# Antibody mutations at the interface with a Pantoea DUF3574 protein

The target is a DUF3574 domain-containing protein from Pantoea, possibly a single domain of it: MMMQTTLWFDLPSSASSAAGWSQFAERDITPHFPSPLTIYDGRGPQGNRKVLVLLHPADRASSESINALRDKFKNRFATQPVTRIDSLVCAAL

The starting antibody Fv, numbered sequentially along each chain, is: VH: QVQLVQSGAEVKKPGASVKVSCKASGYTFSYYYMHWVRQAPGQGLEWMGNILPGTGYTNYAEKFKNRVTMTRDTSISTAYMELSRLRSDDTAVYYCARDTLSSDLLYWGQGTLVTVSS VL: DIVMTQSPLSLPVTPGEPASISCRSSQNLTEDGYPSLLEWYLQKPGQSPQLLIYKISERASGVPDRFSGSGSGTDFTLKISRVEAEDVGVYYCFQAFQYPYTFGQGTKVEIK

The two are predicted to dock like this:
């Protein structure tokens, strides 16, 4: 049994930047989560949203890393909290 | 209370290697990049690279990438910087510094003087 | 590499007077409108560097309000509204916009 975590990253609409998002992904997402992940482009009520989907063990270390990432994005972009959605899943790798 | 405590001063010959340690306390070691910055006598600050202790992921400044190795031991919350093939112009104080969520270097070690002389 | 150029490199001051230090980057650090990773550090004699300002204008915890940062694009400024004797040391600007991270050359502030 694995945990699937979905994170909603809302970028400031007037400040959305491929360079800023790419830098955050390269420095803070990929190095922390060597596990399989996918990033989608989406829309939310307040504009463009990056949606990160992770598969990870259902353990404390993974959860703490995810929450640190949420806090870092919020502080870096001075935005609303990053929504976190957890689902327990059966995954075949 | 966040603390970074570095190993003591070292004297080395040209061609040798040096490994400086930085023991961290007061925070979750794995979550924050540890940076290494050096300062030659009478000179400014120079960023050498960083490591993310949770995964061991590293970034090195091009100037150092063929001679520097940054590692860590998470069981004792200690980061290491090893510089090989030392030259006299590697004489410097070497600092470790932890970044924050804002990517700033808030917490600094006390510095480790490495002297390279023949 | 992004080159950070400070001016002046030496700044003698009289206590109680204002001081101003300029930092110019070789690339735009504020493009796209999100907070710039431009910072100011003070290294007092015999000490490790300490963070003064991050994100161009935000004071680090415990930093007196006589310190202020400003700027945009390639031009950034640190101001000390009234210099005190404890403010002596070398001031560095620093960018974390892209690897490798780089410091300015430093500005030595001393009492004349």
């Amino acid at each position: 049994m694995m945990m699937q975590t979905t994170l909603w990253f809302d970028l400031p609409s007037s400040a959305s930047s491929a360079a800023g998002w790419s830098q955050f992904a390269e420095r803070d997402i990929t190095p922390h989560f060597p596990s399989p992940l996918t990033i989608y482009d989406g829309r939310g009520p307040q504009g463009n949203r990056k949606v990160l989907v992770l598969l990870h063990p259902a353990d404390r270390a993974s959860s703490e890393s995810i929450n640190a990432l949420r806090d870092k994005f919020k502080n870096r972009f001075a935005t609303q909290p990053v929504t976190r959605i957890d689902s327990l899943v059966c995954a075949a790798l | 209370q966040v603390q970074l405590v570095q190993s003591g001063a070292e004297v080395k010959k040209p061609g040798a290697s040096v490994k400086v340690s930085c023991k961290a306390s007061g925070y979750t070691f794995s979550y924050y990049y540890m940076h290494w910055v050096r300062q030659a006598p009478g000179q400014g600050l120079e960023w050498m690279g960083n490591i993310l202790p949770g995964t061991g992921y590293t970034n090195y400044a091009e100037k150092f990438k063929n001679r520097v190795t940054m590692t860590r031991d998470t069981s004792i919350s200690t980061a290491y910087m090893e510089l090989s093939r030392l030259r006299s112009d590697d004489t410097a104080v070497y600092y470790c510094a932890r970044d924050t969520l804002s990517s700033d270097l808030l917490y600094w070690g006390q510095g480790t003087l490495v002297t390279v002389s023949s | 590499d992004i080159v950070m150029t400070q001016s002046p490199l030496s700044l003698p001051v009289t206590p109680g007077e204002p001081a101003s230090i300029s930092c110019r980057s070789s690339q735009n650090l504020t493009e796209d409108g999100y907070p710039s990773l431009l910072e100011w550090y003070l290294q007092k004699p015999g000490q490790s560097p300490q963070l003064l300002i991050y994100k161009i204008s935000e004071r680090a915890s415990g930093v007196p309000d006589r310190f202020s940062g400003s700027g945009s694009g390639t031009d950034f400024t640190l101001k000390i509204s009234r210099v005190e004797a404890e403010d002596v040391g070398v001031y560095y600007c620093f960018q974390a916009f892209q690897y490798p991270y780089t410091f300015g050359q430093g500005t030595k502030v001393e009492i004349k």

All structures and binding effects described here come from computation, and none has been measured in a laboratory.

## Light-chain CDR1

Mutating light-chain tyrosine 34 to arginine leaves predicted binding essentially unchanged. The tyrosine rests against target Gly20, while the arginine reaches neighboring Ala19 and finds no charged partner. One small helix contact seems to replace another, and the starting design remains the parent.

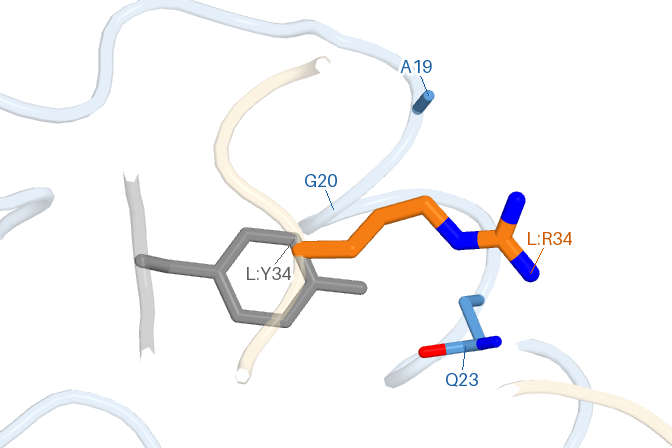
Light-chain tyrosine 34 to arginine near target Ala19, Gly20 and Gln23, with the old binder overlaid on the new pose, the old side chain gray, the new one orange and target residues blue. In every panel, a dashed line is a polar contact in that particular model; the text counts only contacts that most of the models share.

Light-chain proline 35 to alanine is predicted to be helpful. Proline only grazes target Arg76, whereas alanine sits against it and forms a backbone-to-backbone hydrogen bond. Proline has no amide hydrogen and restricts the backbone, so removing it may let the loop settle. Light-chain Tyr34 also gains contact with Arg76, and light-chain Glu31 bonds to the backbone of target Gly20. This variant becomes the parent.

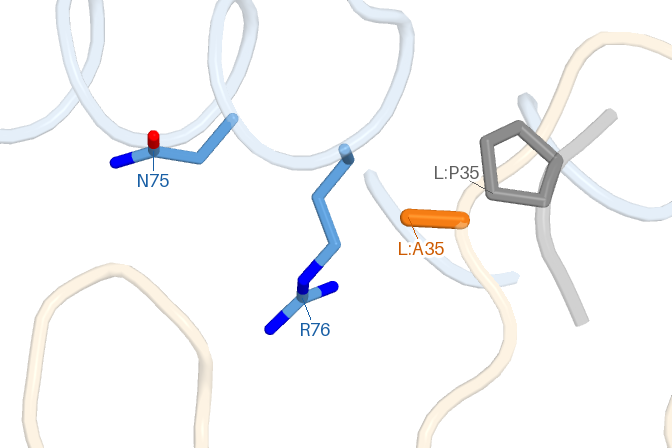
Light-chain proline 35 to alanine beside target Asn75 and Arg76.

With light-chain aspartate 32 mutated to glutamate, the modelled interaction gets stronger. Aspartate hardly reaches target Ser14 and Ala15, but glutamate lies against Ser14 and hydrogen-bonds to it through a backbone link. The charge is the same, so the longer side chain probably fits this target loop better. Glu32 is carried forward.

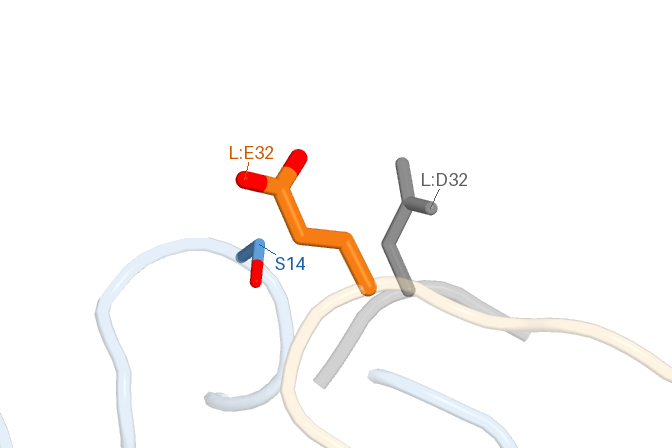
Light-chain aspartate 32 to glutamate beside target Ser14.

## The heavy-chain loops and light-chain Gly33

The variant combining heavy-chain threonine 28 to serine and leucine 52 to isoleucine is a better predicted binder. Neither residue at 28 holds a steady contact, and both residues at 52 touch target Pro31 and His32. Nearby, heavy-chain Tyr31 gives up target Glu64 and gains His32, while heavy-chain Leu101 gains target Ala68. Light-chain Glu31 loses its bond to Gly20. A small repacking may explain the result, though neither mutation can be credited alone. Both enter the parent.

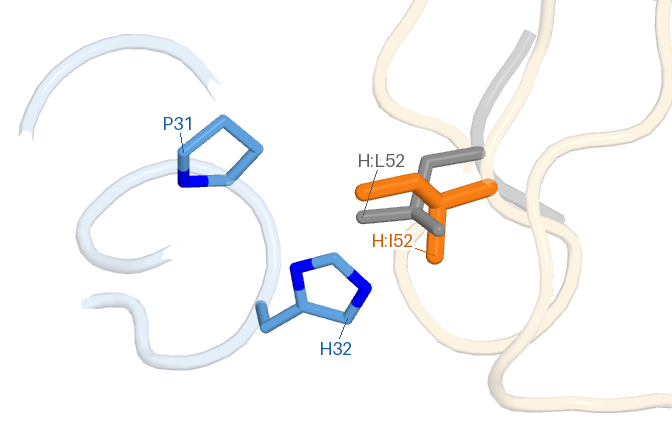
Heavy-chain leucine 52 to isoleucine with target Pro31 and His32.

Light-chain glycine 33 to alanine reduces predicted binding. Glycine brushes target Pro12, Ser14, Ala15, Arg76 and Phe77, while alanine has no steady contact. Light-chain Ala35 also loses its hold on Arg76, and a new hydrogen bond from heavy-chain Ser102 to target Asn75 apparently cannot compensate. The loop may need glycine's small size or backbone freedom, and the parent keeps it.

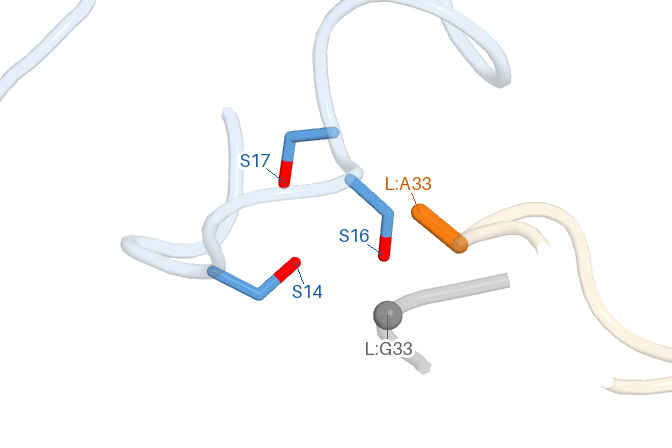
Light-chain glycine 33 to alanine near target Ser14, Ser16 and Ser17, with the old binder overlaid on the new pose.

Heavy-chain tyrosine 31 to phenylalanine, together with heavy-chain serine 103 to aspartate, gives a variant expected to be a stronger binder. Phenylalanine keeps the backbone hydrogen bond to target His32 and the contacts with His32, Ser65 and Ala68, and adds Lys72. Ser103 only skims target Arg76, whereas aspartate forms salt bridges with Lys72 and Arg76, despite lying near the like charge of target Asp28. Heavy-chain Leu101 gains a backbone bond to target Asn75. Ring packing and charge pairing could both contribute, and both mutations are kept.

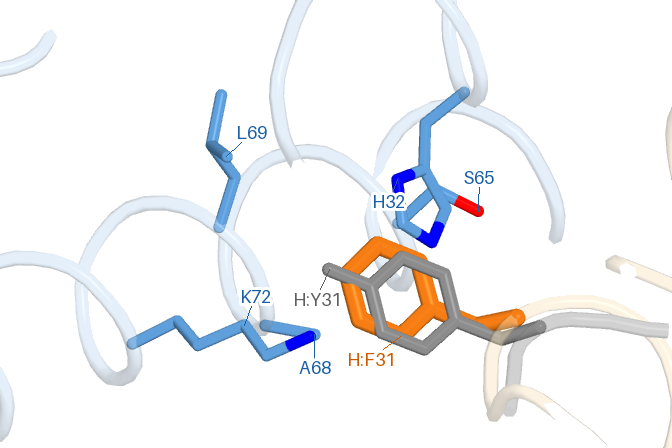
Heavy-chain tyrosine 31 to phenylalanine among target His32, Ser65, Ala68, Leu69 and Lys72.

Heavy-chain isoleucine 52 to valine is predicted to be harmless. The shorter side chain still touches target Pro31 and His32, suggesting that either branched hydrophobe covers this patch. With no clear gain, Ile52 stays.

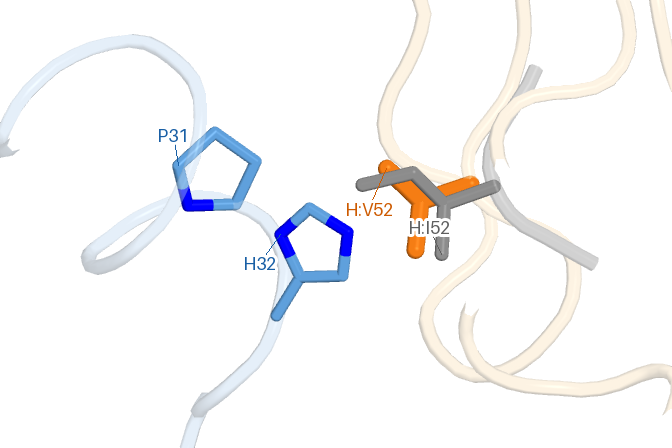
Heavy-chain isoleucine 52 to valine with target Pro31 and His32.

Predicted binding is about the same after mutating heavy-chain tyrosine 57 to histidine. Each ring leans on target Pro31, so a flat face may be all this contact needs. The parent retains Tyr57.

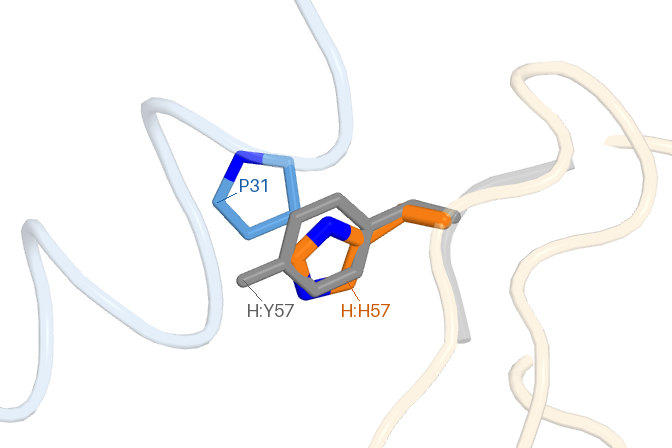
Heavy-chain tyrosine 57 to histidine beside target Pro31.

When heavy-chain phenylalanine 31 is mutated to serine, the modelled interaction gets much weaker. Serine makes only glancing contact with target His32 and Ser65, and loses Ala68, Lys72 and the backbone bond to His32. A small polar side chain probably cannot fill the space the ring occupies between these helices. Phe31 stays.

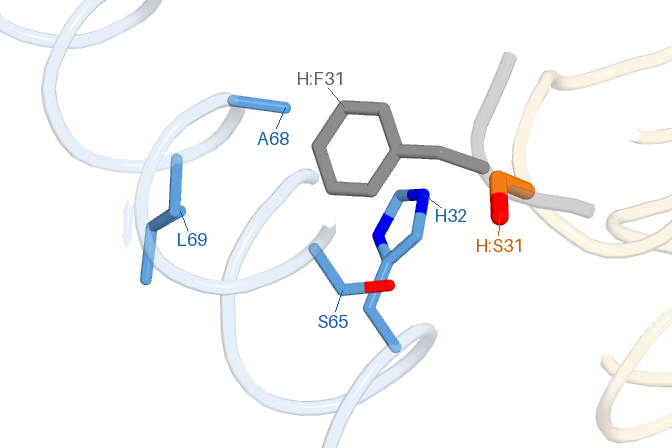
Heavy-chain phenylalanine 31 to serine near target His32, Ser65, Ala68 and Leu69.

## Loops across both chains

A variant carrying heavy-chain tyrosine 57 to histidine and leucine 106 to lysine, plus light-chain glutamate 31 to leucine and serine 36 to threonine, has improved predicted binding. Light-chain Leu31 trades a hydrogen bond to target Ser17 for contact with Ser16 and Ala19. Light-chain Glu32 gains backbone bonds to target Ser14 and Ser16, and light-chain Tyr34 meets target Gln23. His57 still touches target Pro31 and made little difference alone, while positions 106 and 36 have no steady contact before or after. A closer fit of light-chain CDR1 is a plausible explanation, but Leu31 is not tested alone. All four mutations pass into the parent.

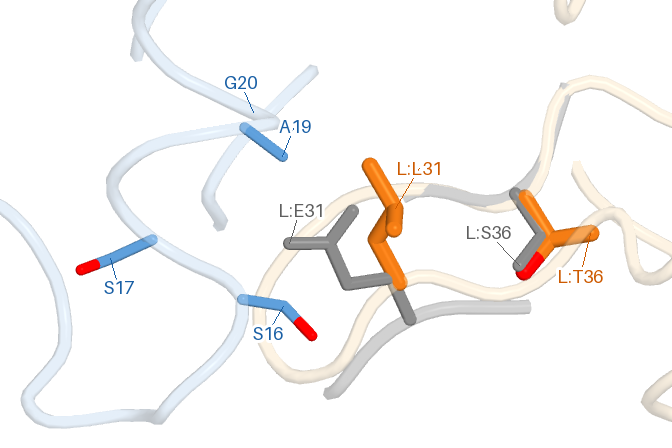
Light-chain glutamate 31 to leucine and serine 36 to threonine, with target Ser16, Ser17, Ala19 and Gly20.

Pairing heavy-chain phenylalanine 31 to tyrosine with heavy-chain isoleucine 52 to aspartate is predicted to be very harmful. The ring leaves target His32, Ser65 and Lys72, instead touching Asn67 and Ala68 and bonding to Asp71. Asp52 hydrogen-bonds to target His32 but gives up the packing against it and Pro31. Heavy-chain Tyr33 and Thr55 lose their bonds to the target backbone, despite new contacts elsewhere. Tyrosine served at 31 in earlier parents, so the charge on a hydrophobic patch is the likelier cause, although the two are not separated. Neither is kept.

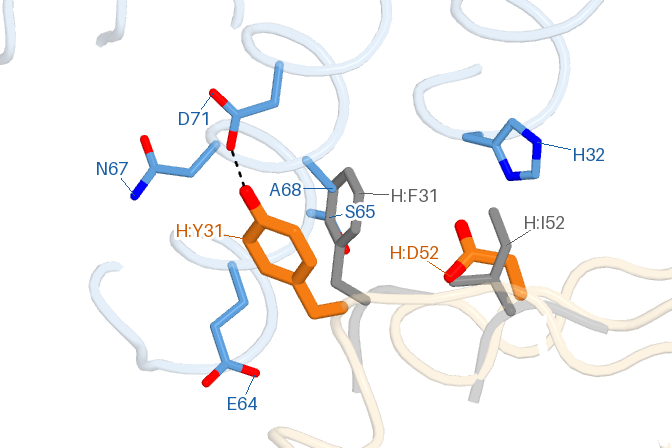
Heavy-chain phenylalanine 31 to tyrosine and isoleucine 52 to aspartate, with target His32, Glu64, Ser65, Asn67, Ala68 and Asp71, and the old binder overlaid on the new pose.

Heavy-chain serine 28 to proline and leucine 101 to serine, combined with light-chain glutamate 32 to glycine and alanine 35 to glycine, make a far poorer predicted binder. Pro28 gains firmer contact with target Glu64, but Ser101 exchanges target Ala68 and Lys72 for Asp71. Gly32 loses target Ser14, and Gly35 keeps only its backbone bond to target Arg76. Light-chain Tyr34 also loses its hydrogen bonds to target Gln23 and Arg76. Lost side-chain packing and a floppier loop may share the blame. The parent is unchanged.

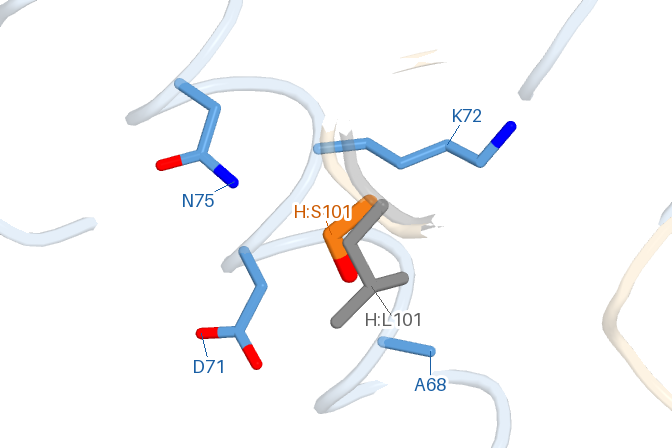
Heavy-chain leucine 101 to serine near target Ala68, Asp71, Lys72 and Asn75.

## Light-chain CDR3 and CDR1

Light-chain phenylalanine 97 to methionine has no clear effect on predicted binding. The backbone bond to target Gln23 survives, while the one to Arg27 goes, as do the contacts of light-chain Leu31 with target Ser16 and Ala19. Position 97 interacts through backbone hydrogen bonds, which may explain why its ring is dispensable. Phe97 remains.

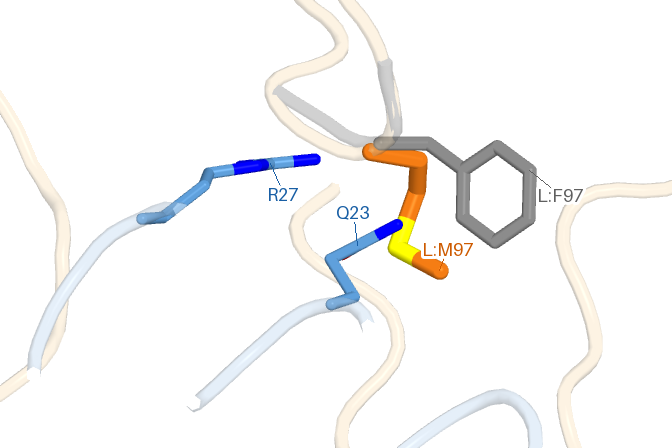
Light-chain phenylalanine 97 to methionine beside target Gln23 and Arg27.

Mutating light-chain leucine 37 to isoleucine and light-chain tyrosine 101 to leucine yields a variant expected to be a weaker binder. Ile37 touches target Arg76 just as leucine does. Tyr101 both lies against target Arg27 and hydrogen-bonds to it, and its replacement does neither. That loss is the likely cause, though an effect of Ile37 cannot be excluded. Both mutations are dropped.

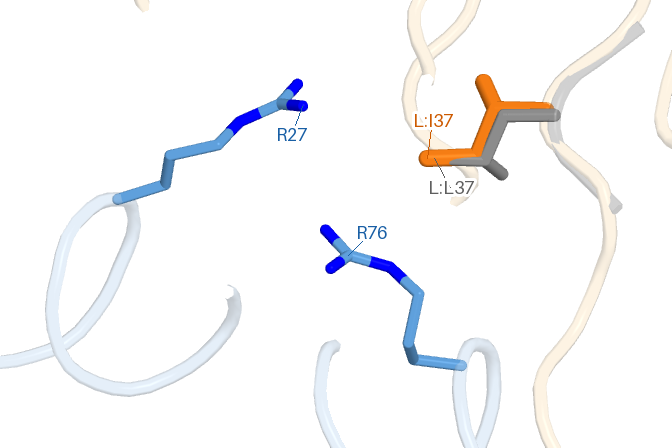
Light-chain leucine 37 to isoleucine with target Arg27 and Arg76.

Predicted binding is reduced by light-chain alanine 35 to isoleucine. The isoleucine keeps the backbone bond and contact with target Arg76 and adds Ala78, while light-chain Leu31 loses target Ala19. These contacts do not clearly explain the result, though the extra bulk may strain the loop. Ala35 stays.

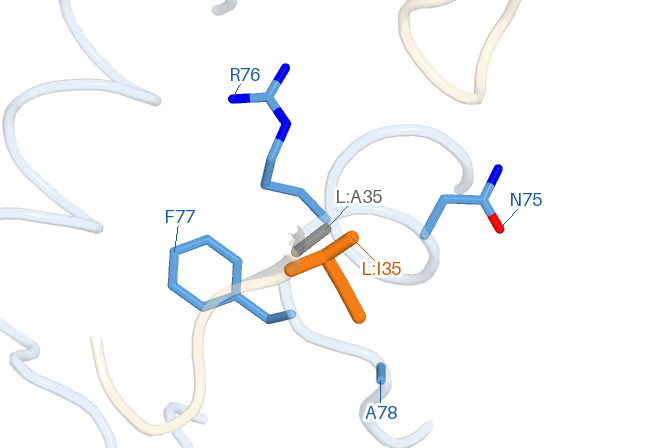
Light-chain alanine 35 to isoleucine near target Asn75, Arg76, Phe77 and Ala78.

Light-chain tyrosine 34 to threonine with light-chain phenylalanine 97 to alanine leaves the modelled interaction about as strong as the parent's. Thr34 keeps target Phe77 but loses Gly20, Gln23 and Arg76, and Ala97 retains only the backbone bond to Gln23. Light-chain Leu31 shifts from target Ser16 to Gln23, and light-chain Glu32 loses its bond to Ser14. The contacts leave this tolerance unexplained, but it agrees with the earlier variants at both positions. The parent stands.

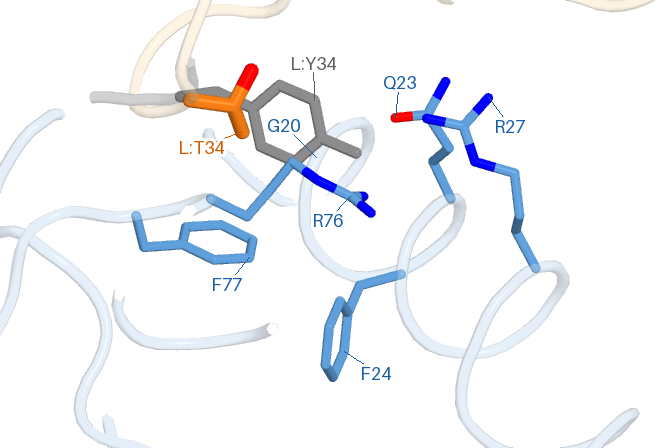
Light-chain tyrosine 34 to threonine among target Gly20, Gln23, Phe24, Arg27, Arg76 and Phe77.

## The whole interface

The best design is that parent, a far better predicted binder than the start, with a confidently modelled interface. It carries heavy-chain Ser28, Phe31, Ile52, His57, Asp103 and Lys106, and light-chain Leu31, Glu32, Ala35 and Thr36.

Its sequence is: VH: QVQLVQSGAEVKKPGASVKVSCKASGYSFSFYYMHWVRQAPGQGLEWMGNIIPGTGHTNYAEKFKNRVTMTRDTSISTAYMELSRLRSDDTAVYYCARDTLSDDLKYWGQGTLVTVSS VL: DIVMTQSPLSLPVTPGEPASISCRSSQNLTLEGYATLLEWYLQKPGQSPQLLIYKISERASGVPDRFSGSGSGTDFTLKISRVEAEDVGVYYCFQAFQYPYTFGQGTKVEIK

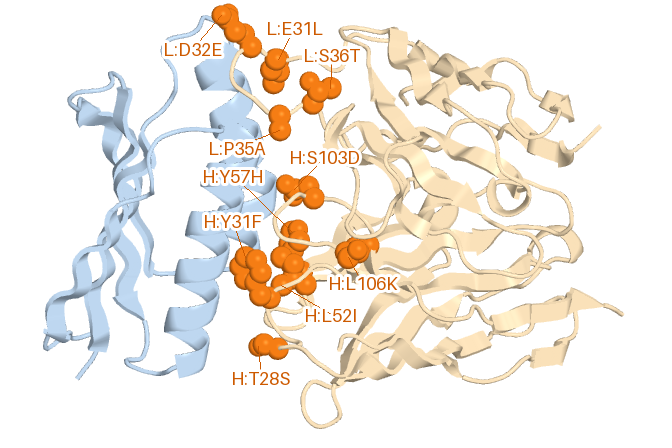
The final complex, with the target pale blue, the binder pale orange and side chains that differ from the start as orange spheres.

On the heavy chain, the predictions favor an aromatic ring at 31, such as phenylalanine, against target His32, Ser65, Ala68 and Lys72. They favor a branched hydrophobe at 52 over target Pro31 and His32, with either tyrosine or histidine at 57. Leu101 against target Ala68 and Lys72 also appears useful, as does acidic Asp103 facing Lys72 and Arg76, where heavy-chain Asp99 adds a salt bridge to Lys72. The evidence for 101 and 103 comes only from combined mutations.

On the light chain, they favor glutamate at 32 by target Ser14, glycine at 33 and a small alanine at 35 bonded to the backbone of target Arg76. Leucine at 31 and tyrosine at 101, the latter against target Arg27, are supported less directly. Positions 34 and 97 tolerate the substitutions tried.

The predictions argue against serine at heavy-chain 31, a side chain at light-chain 33, and proline or isoleucine at light-chain 35. More tentatively, they argue against a charge at heavy-chain 52 and against stripping several packing side chains at once.